The surface covered by this nanobody lies on small nuclear ribonucleoprotein G, one of the Sm proteins of the spliceosome. It consists mostly of β-strands and adjoining loops, with hydrophobic side chains set among charged and polar ones.

Target sequence: MSKAHPPELKKFMDKKLSLRLNGGRHVQGILRGFDPFMNLVLDESTGDHQNNIGMVVIRGNSIIMLEALERV

Starting nanobody: EVQLVESGGGVVQPGRSLRLSCAASGFTFSSYIMHWVRQAPGKGLEWIGNIFTDGYTMYNPSLKSLVTISRDDSTNTLYLQMNSLRAEDTAIYYCARDSRPDDPYNKIAYWGKGTLVTVSS

Backbone model:
Amino acid sequence: MSKAHPPELKKFMDKKLSLRLNGGRHVQGILRGFDPFMNLVLDESTGDHQNNIGMVVIRGNSIIMLEALERV
Amino acid sequence: EVQLVESGGGVVQPGRSLRLSCAASGFTFSSYIMHWVRQAPGKGLEWIGNIFTDGYTMYNPSLKSLVTISRDDSTNTLYLQMNSLRAEDTAIYYCARDSRPDDPYNKIAYWGKGTLVTVSS
């Protein structure tokens, strides 16, 4: 499991993340919220084609890999 | 037609509490995750929290101790309770509907016009 542990998500608040999701999908965005189940809220998000998708909720069970794009 | 109308904003003194309401129409309210988001003057959008169809809530960790979100599916109304208000809580407060509850990611797709809260001494 490449996912960050829930306590570690506090370090990523207001930082840009890159996510790989089920089905080969990718999302990047700024972490604005999370819960113990790795459900995330991202802002200023971009999808697979660099398109702006705004503010989104990511289901924790859809995350294959999470990477910070900024220093923590 | 989806409509979201926020109310309850106004001028309030620091340290007080305020409850905002969002009246929803044009969709099956009980079937959607609902969100509160705010925008302070000159700032970007700040996600406050959401509430799932079963009543489960998520909150922005920096606001978690100050806010409570609830919903009343019988009146199609979303609520935001804010406590111990400070000047930095001055913002336009928006309610918003999620696009779908079960996708890998869901856009926050429909937004109300907002209600202004001004916290001043």

Nothing was measured in the lab: the structures were computed, and each effect was judged from how a prediction model rated the interface. Residues are numbered sequentially along each chain, not by an antibody scheme. Each round mutated the best design so far, the incumbent, beginning with a nanobody that could not be placed confidently on the target.

## Round 1: I108L

The CDR3 mutation I108L was predicted to impair binding. Leucine is the same size as isoleucine but branches farther from the backbone. Neither design had a reliable pose, so contacts could not explain the difference, and the starting design stayed.

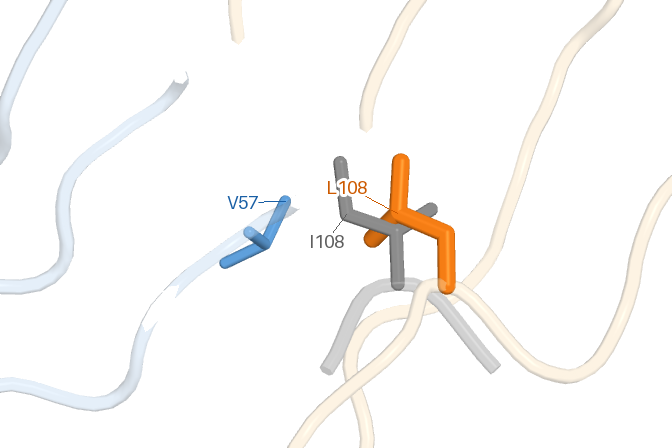
I108L near target V57, with the old binder laid onto the new pose, the old side chain gray, the new one orange and the target blue. In every panel, a dashed line is a polar contact in that particular model; the text goes by what most predictions agree on, which may be fewer bonds.

## Round 2: F52W

With F52W in CDR2, predicted binding was improved. The nanobody now settled into a defined pose, with W52 against target N39. The larger indole probably offered a packing surface that phenylalanine could not match. This became the incumbent.

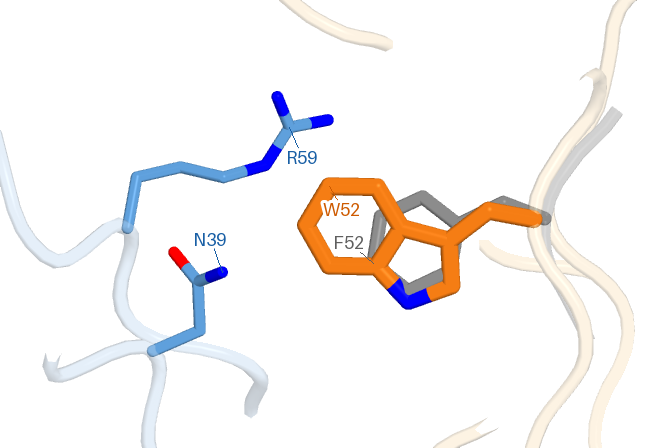
F52W beside target N39 and R59.

## Round 3: W52L

At the same position, W52L was predicted to diminish binding sharply. Without the indole against target N39, the pose became uncertain again, suggesting that hydrophobicity alone was not enough here. W52 was kept.

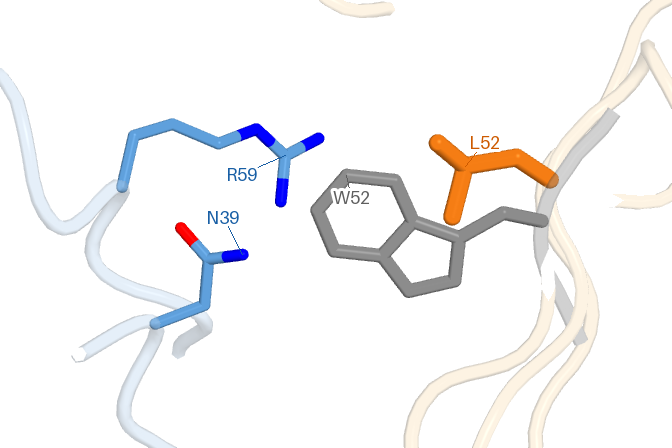
W52L beside target N39 and R59.

## Round 4: N50H and Y105F

Combining N50H in CDR2 with Y105F in CDR3 was predicted to be damaging. N50 had only grazed target V57, whereas Y105 had rested on target V27, I53 and V56. The variant had no dependable pose and was dropped. Either the added imidazole or the missing hydroxyl could have been responsible.

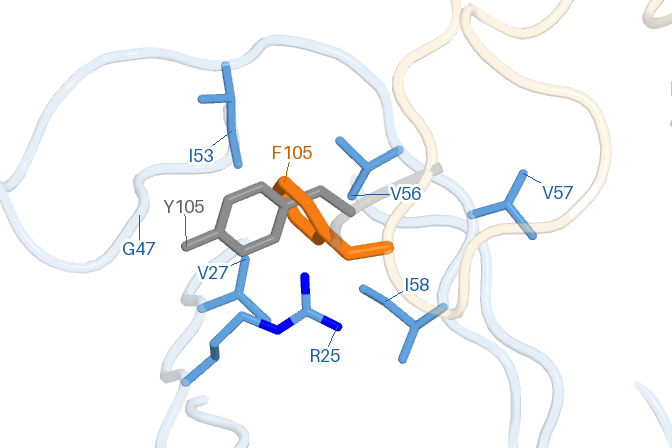
Y105F among target residues including V27, I53 and V56.

## Round 5: M58V

M58V in CDR2 greatly reduced predicted binding. The methionine had stretched across target F34, D35 and N39, and with valine the nanobody could no longer be placed reliably. A short, β-branched side chain presumably lacked the reach for that patch, so M58 remained.

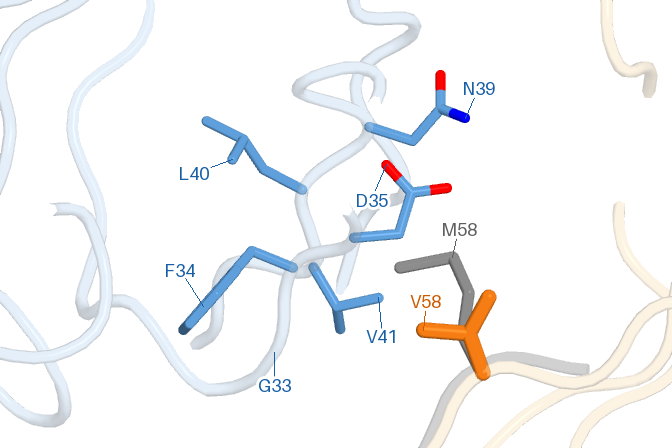
M58V, with the variant laid onto the earlier pose, near target F34, D35 and N39.

## Round 6: Y56F

Y56F, also in CDR2, was predicted to impair binding. The tyrosine had lain against target D35 and F37 and hydrogen-bonded to that aspartate. Phenylalanine kept the ring but left the pose uncertain, which pointed to the hydroxyl as a useful anchor. Y56 was retained.

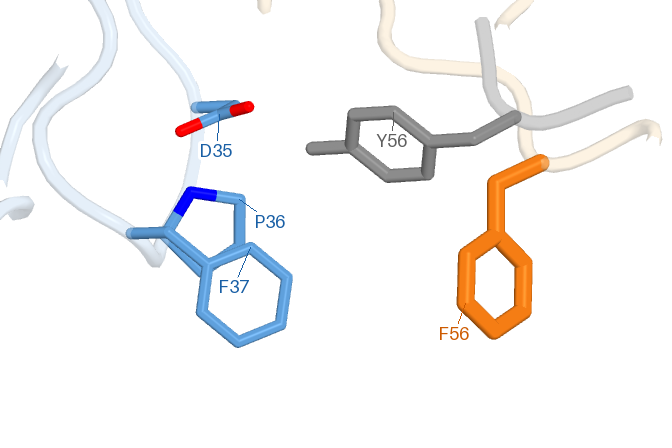
Y56F beside target D35, P36 and F37.

## Round 7: W52F and K107E

The reversion W52F, together with K107E in CDR3, was predicted to diminish binding. W52 had contacted target N39 and K107 had leaned on target I53, but the variant had no clear placement and was set aside. Undoing round 2 could have sufficed, leaving the effect of the charge reversal unknown.

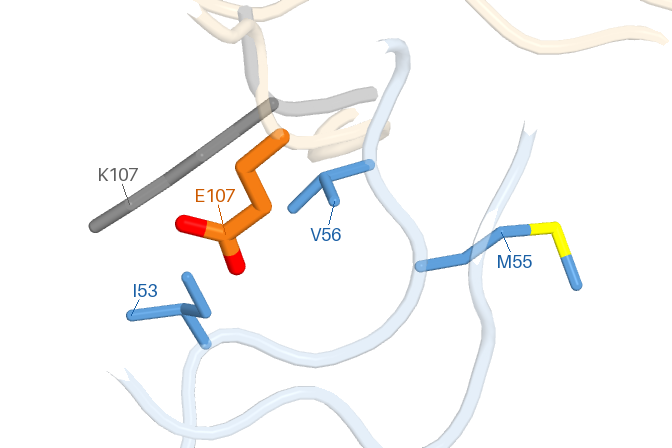
K107E near target I53, M55 and V56.

## Round 8: W52S and P101D

When W52S was paired with P101D in CDR3, predicted binding was reduced, and the incumbent stood. Serine removed the ring that had met target N39. P101 had only brushed target R59, and although aspartate might attract an arginine, the new pose was too uncertain to show any such pairing.

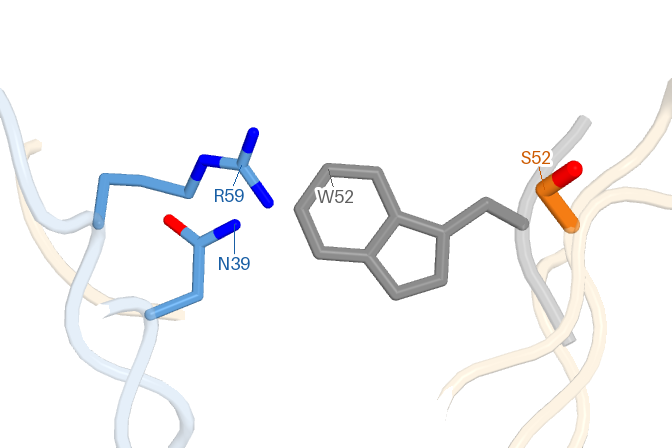
W52S beside target N39 and R59.

## Round 9: N106E

N106E in CDR3 was predicted to boost binding. Glutamate preserved the asparagine's main-chain hydrogen bond with target V57, added packing against that valine and formed a salt bridge with target R59. Its charge and extra methylene plausibly let it engage both. Binder Y105 also gained a hydrogen bond to the backbone of target H26, and E106 was carried forward.

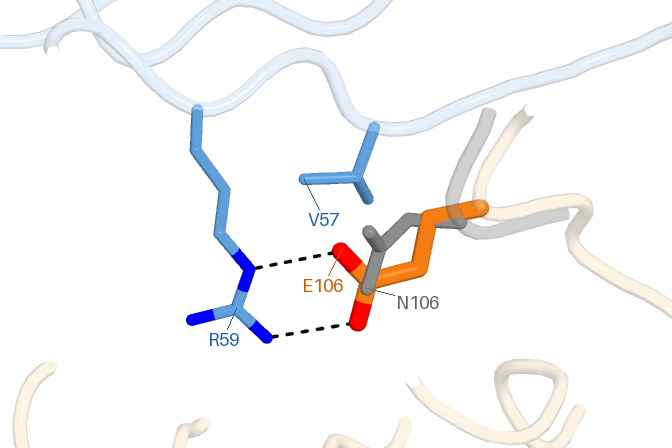
N106E with target V57 and R59.

## Round 10: Y105L and I108L

Two CDR3 mutations, Y105L and I108L, were together predicted to be damaging. Y105 had packed against target V27, G47 and I53 and hydrogen-bonded to target H26 and D48, whereas L105 merely skimmed the surface. L108 lost the packing and main-chain hydrogen bond that I108 had made with target M55.

Binder E106 also let go of target V57, as did framework P61 of target F34. CDR3 seemed to have loosened, despite new W52 contacts with target V57 and R59, and the pair was rejected.

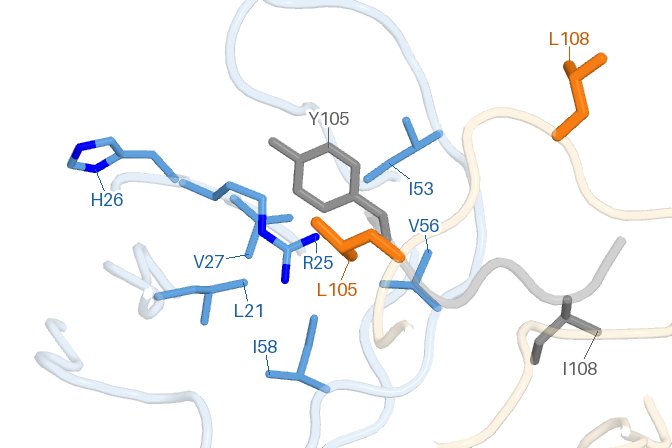
Y105L and I108L with target residues including R25, V27, I53 and V56.

## Round 11: D98T and Y105L

Y105L returned with another CDR3 mutation, D98T, and this pair was predicted to be advantageous. L105 gave up the tyrosine's hydrogen bonds but nestled against target V27, I53 and V56, an aliphatic patch suited to leucine. D98 had scarcely reached target V57, T98 made no steady contact, and binder E106 lost its packing on that valine.

These contacts did not readily explain the gain. Threonine may have influenced the loop's shape, but neither mutation was tested alone. Both entered the incumbent.

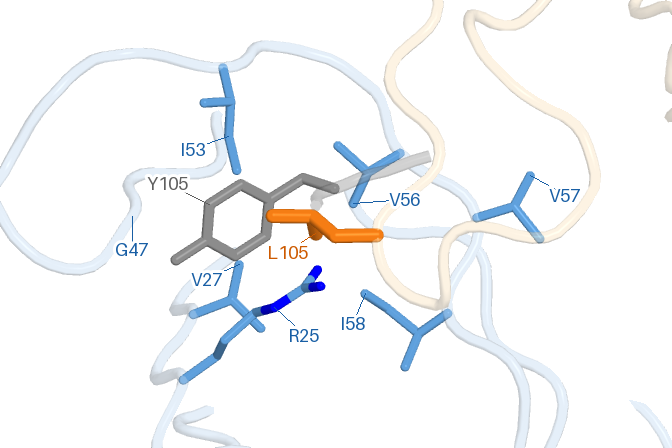
Y105L among target residues including V27, I53 and V56.

## Round 12: K107Q and I108L

The neighbouring CDR3 mutations K107Q and I108L were predicted to improve binding, and both were kept. Where lysine had simply packed against target I53, glutamine also hydrogen-bonded to its backbone and reached target V56. L108 retained the main-chain bond and packing with target M55 and likewise added target V56.

Elsewhere, binder H35 met target V57, L105 reached target L21 and D103 gained a backbone hydrogen bond to target R59, while P104 left target R25. Given rounds 1 and 10, the value of L108 may have depended on its neighbours, or Q107 may have outweighed a cost.

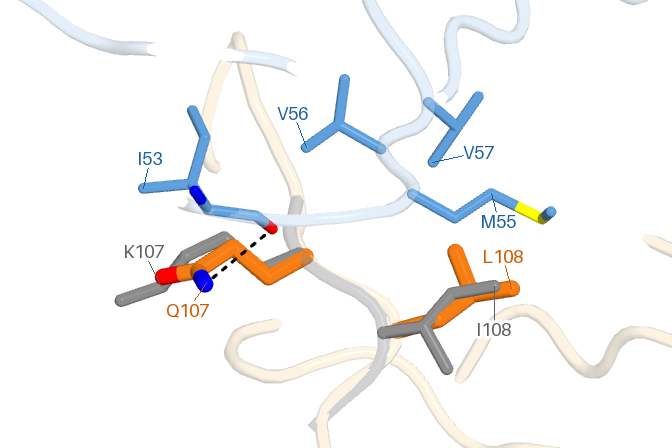
K107Q and I108L with target I53, M55, V56 and V57.

## Round 13: I33A and Y56F

I33A in CDR1 and Y56F in CDR2 were predicted to impair binding severely and were discarded. Alanine lost the isoleucine's glancing contacts with target V57 and R59, and F56 held neither target D35 nor F37. The recently gained contacts of binder H35 and D103 disappeared too. This agreed with round 6 on the hydroxyl, although I33A may have shared the blame.

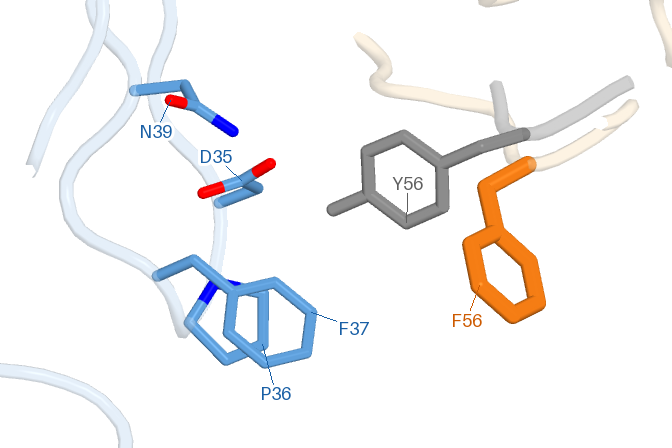
Y56F near target D35, P36, F37 and N39.

## Round 14: P104L and E106V

With P104L and E106V in CDR3, predicted binding was greatly reduced. L104 kept the proline's main-chain bond with target R59 and its packing on target S62, and even added target N22. V106 kept the main-chain bond with target V57 but lost both the packing there and the salt bridge to target R59. Losing that charge pair was a plausible cause, in line with round 9, though freeing the backbone from proline could also have mattered. The incumbent stayed.

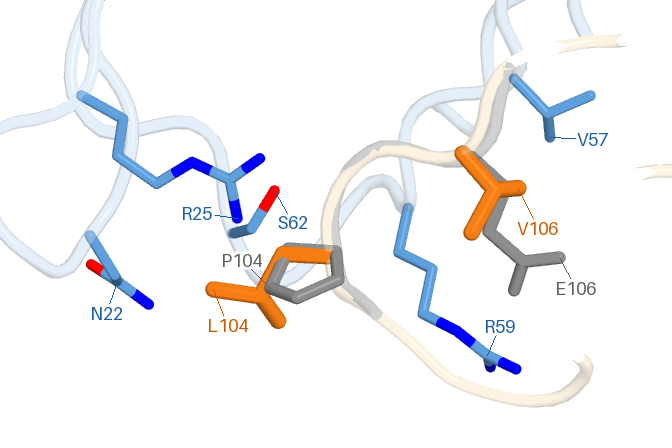
P104L and E106V with target N22, R25, V57, R59 and S62.

## Round 15: W52Q and D102Q

W52Q in CDR2 with D102Q in CDR3 was predicted to be highly damaging. The tryptophan had by now covered both target N39 and R59, which glutamine hardly reached. Q102 lost the aspartate's faint contact with target R59, and binder H35, D103 and P104 each shed a contact. Neither mutation was kept, and the result again fitted a need for the broad indole, without isolating it.

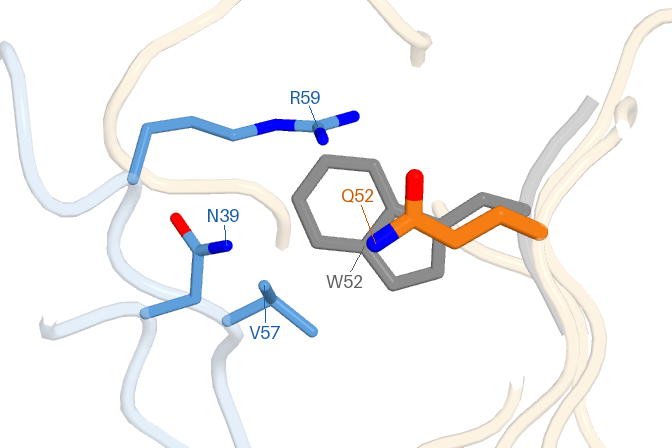
W52Q near target N39, V57 and R59.

## Round 16: P104D and L108Y

P104D and L108Y, both in CDR3, were predicted to diminish binding and were not adopted. D104 preserved the contacts with target R59 and S62, while Y108 kept those with target M55 and V56 and added V57. The contacts therefore did not explain the loss, which might have reflected a more flexible loop or the bulk of tyrosine.

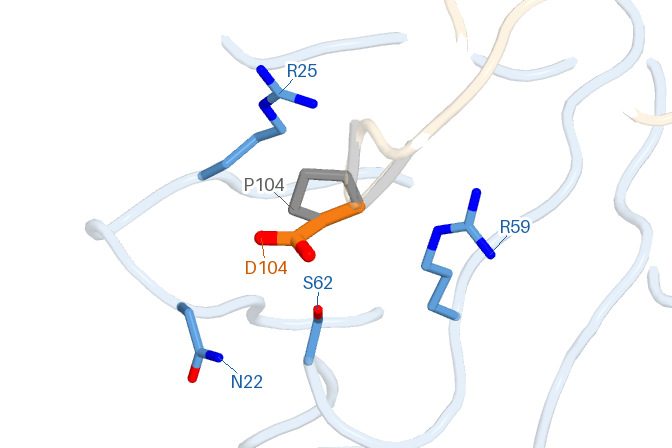
P104D near target N22, R25, R59 and S62.

## What the predictions favored

The best design came from round 12 and carried F52W, D98T, Y105L, N106E, K107Q and I108L. Its predicted binding was greatly improved over the start, and its interface was modelled with confidence.

Final sequence: EVQLVESGGGVVQPGRSLRLSCAASGFTFSSYIMHWVRQAPGKGLEWIGNIWTDGYTMYNPSLKSLVTISRDDSTNTLYLQMNSLRAEDTAIYYCARTSRPDDPLEQLAYWGKGTLVTVSS

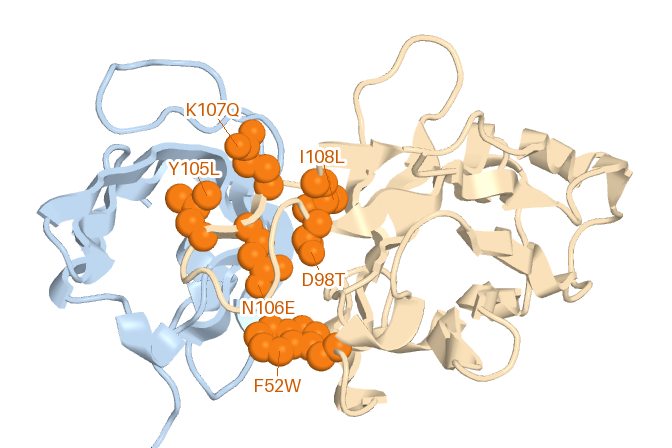
The final complex, with the target pale blue, the binder pale orange and the side chains that differ from the start as orange spheres.

The predictions favored a CDR3 running backbone to backbone along the target, with binder P104, E106 and L108 bonded to target R59, V57 and M55, respectively. Glutamate suited position 106, pairing with target R59, while binder D103 formed another salt bridge with target R25. In the best combination, leucines at 105 and 108 and glutamine at 107 covered the hydrophobic patch of target L21, V27, I53, M55 and V56.

In CDR2, the preference was for tryptophan at 52 against target N39 and R59, tyrosine at 56 with its hydroxyl on target D35, and a long, flexible methionine at 58 across target F34, D35 and N39. The framework added packing that was never probed by mutation: V37 on target M55, W47 on target R32, G33, V41 and M55, and P61 on target M13.

The predictions argued against shrinking binder W52 or M58 or removing the Y56 hydroxyl and, on the weaker evidence of paired mutations, against replacing P104 or E106. They favored the leucines at 105 and 108 only in combinations that kept CDR3's backbone bonded to the target.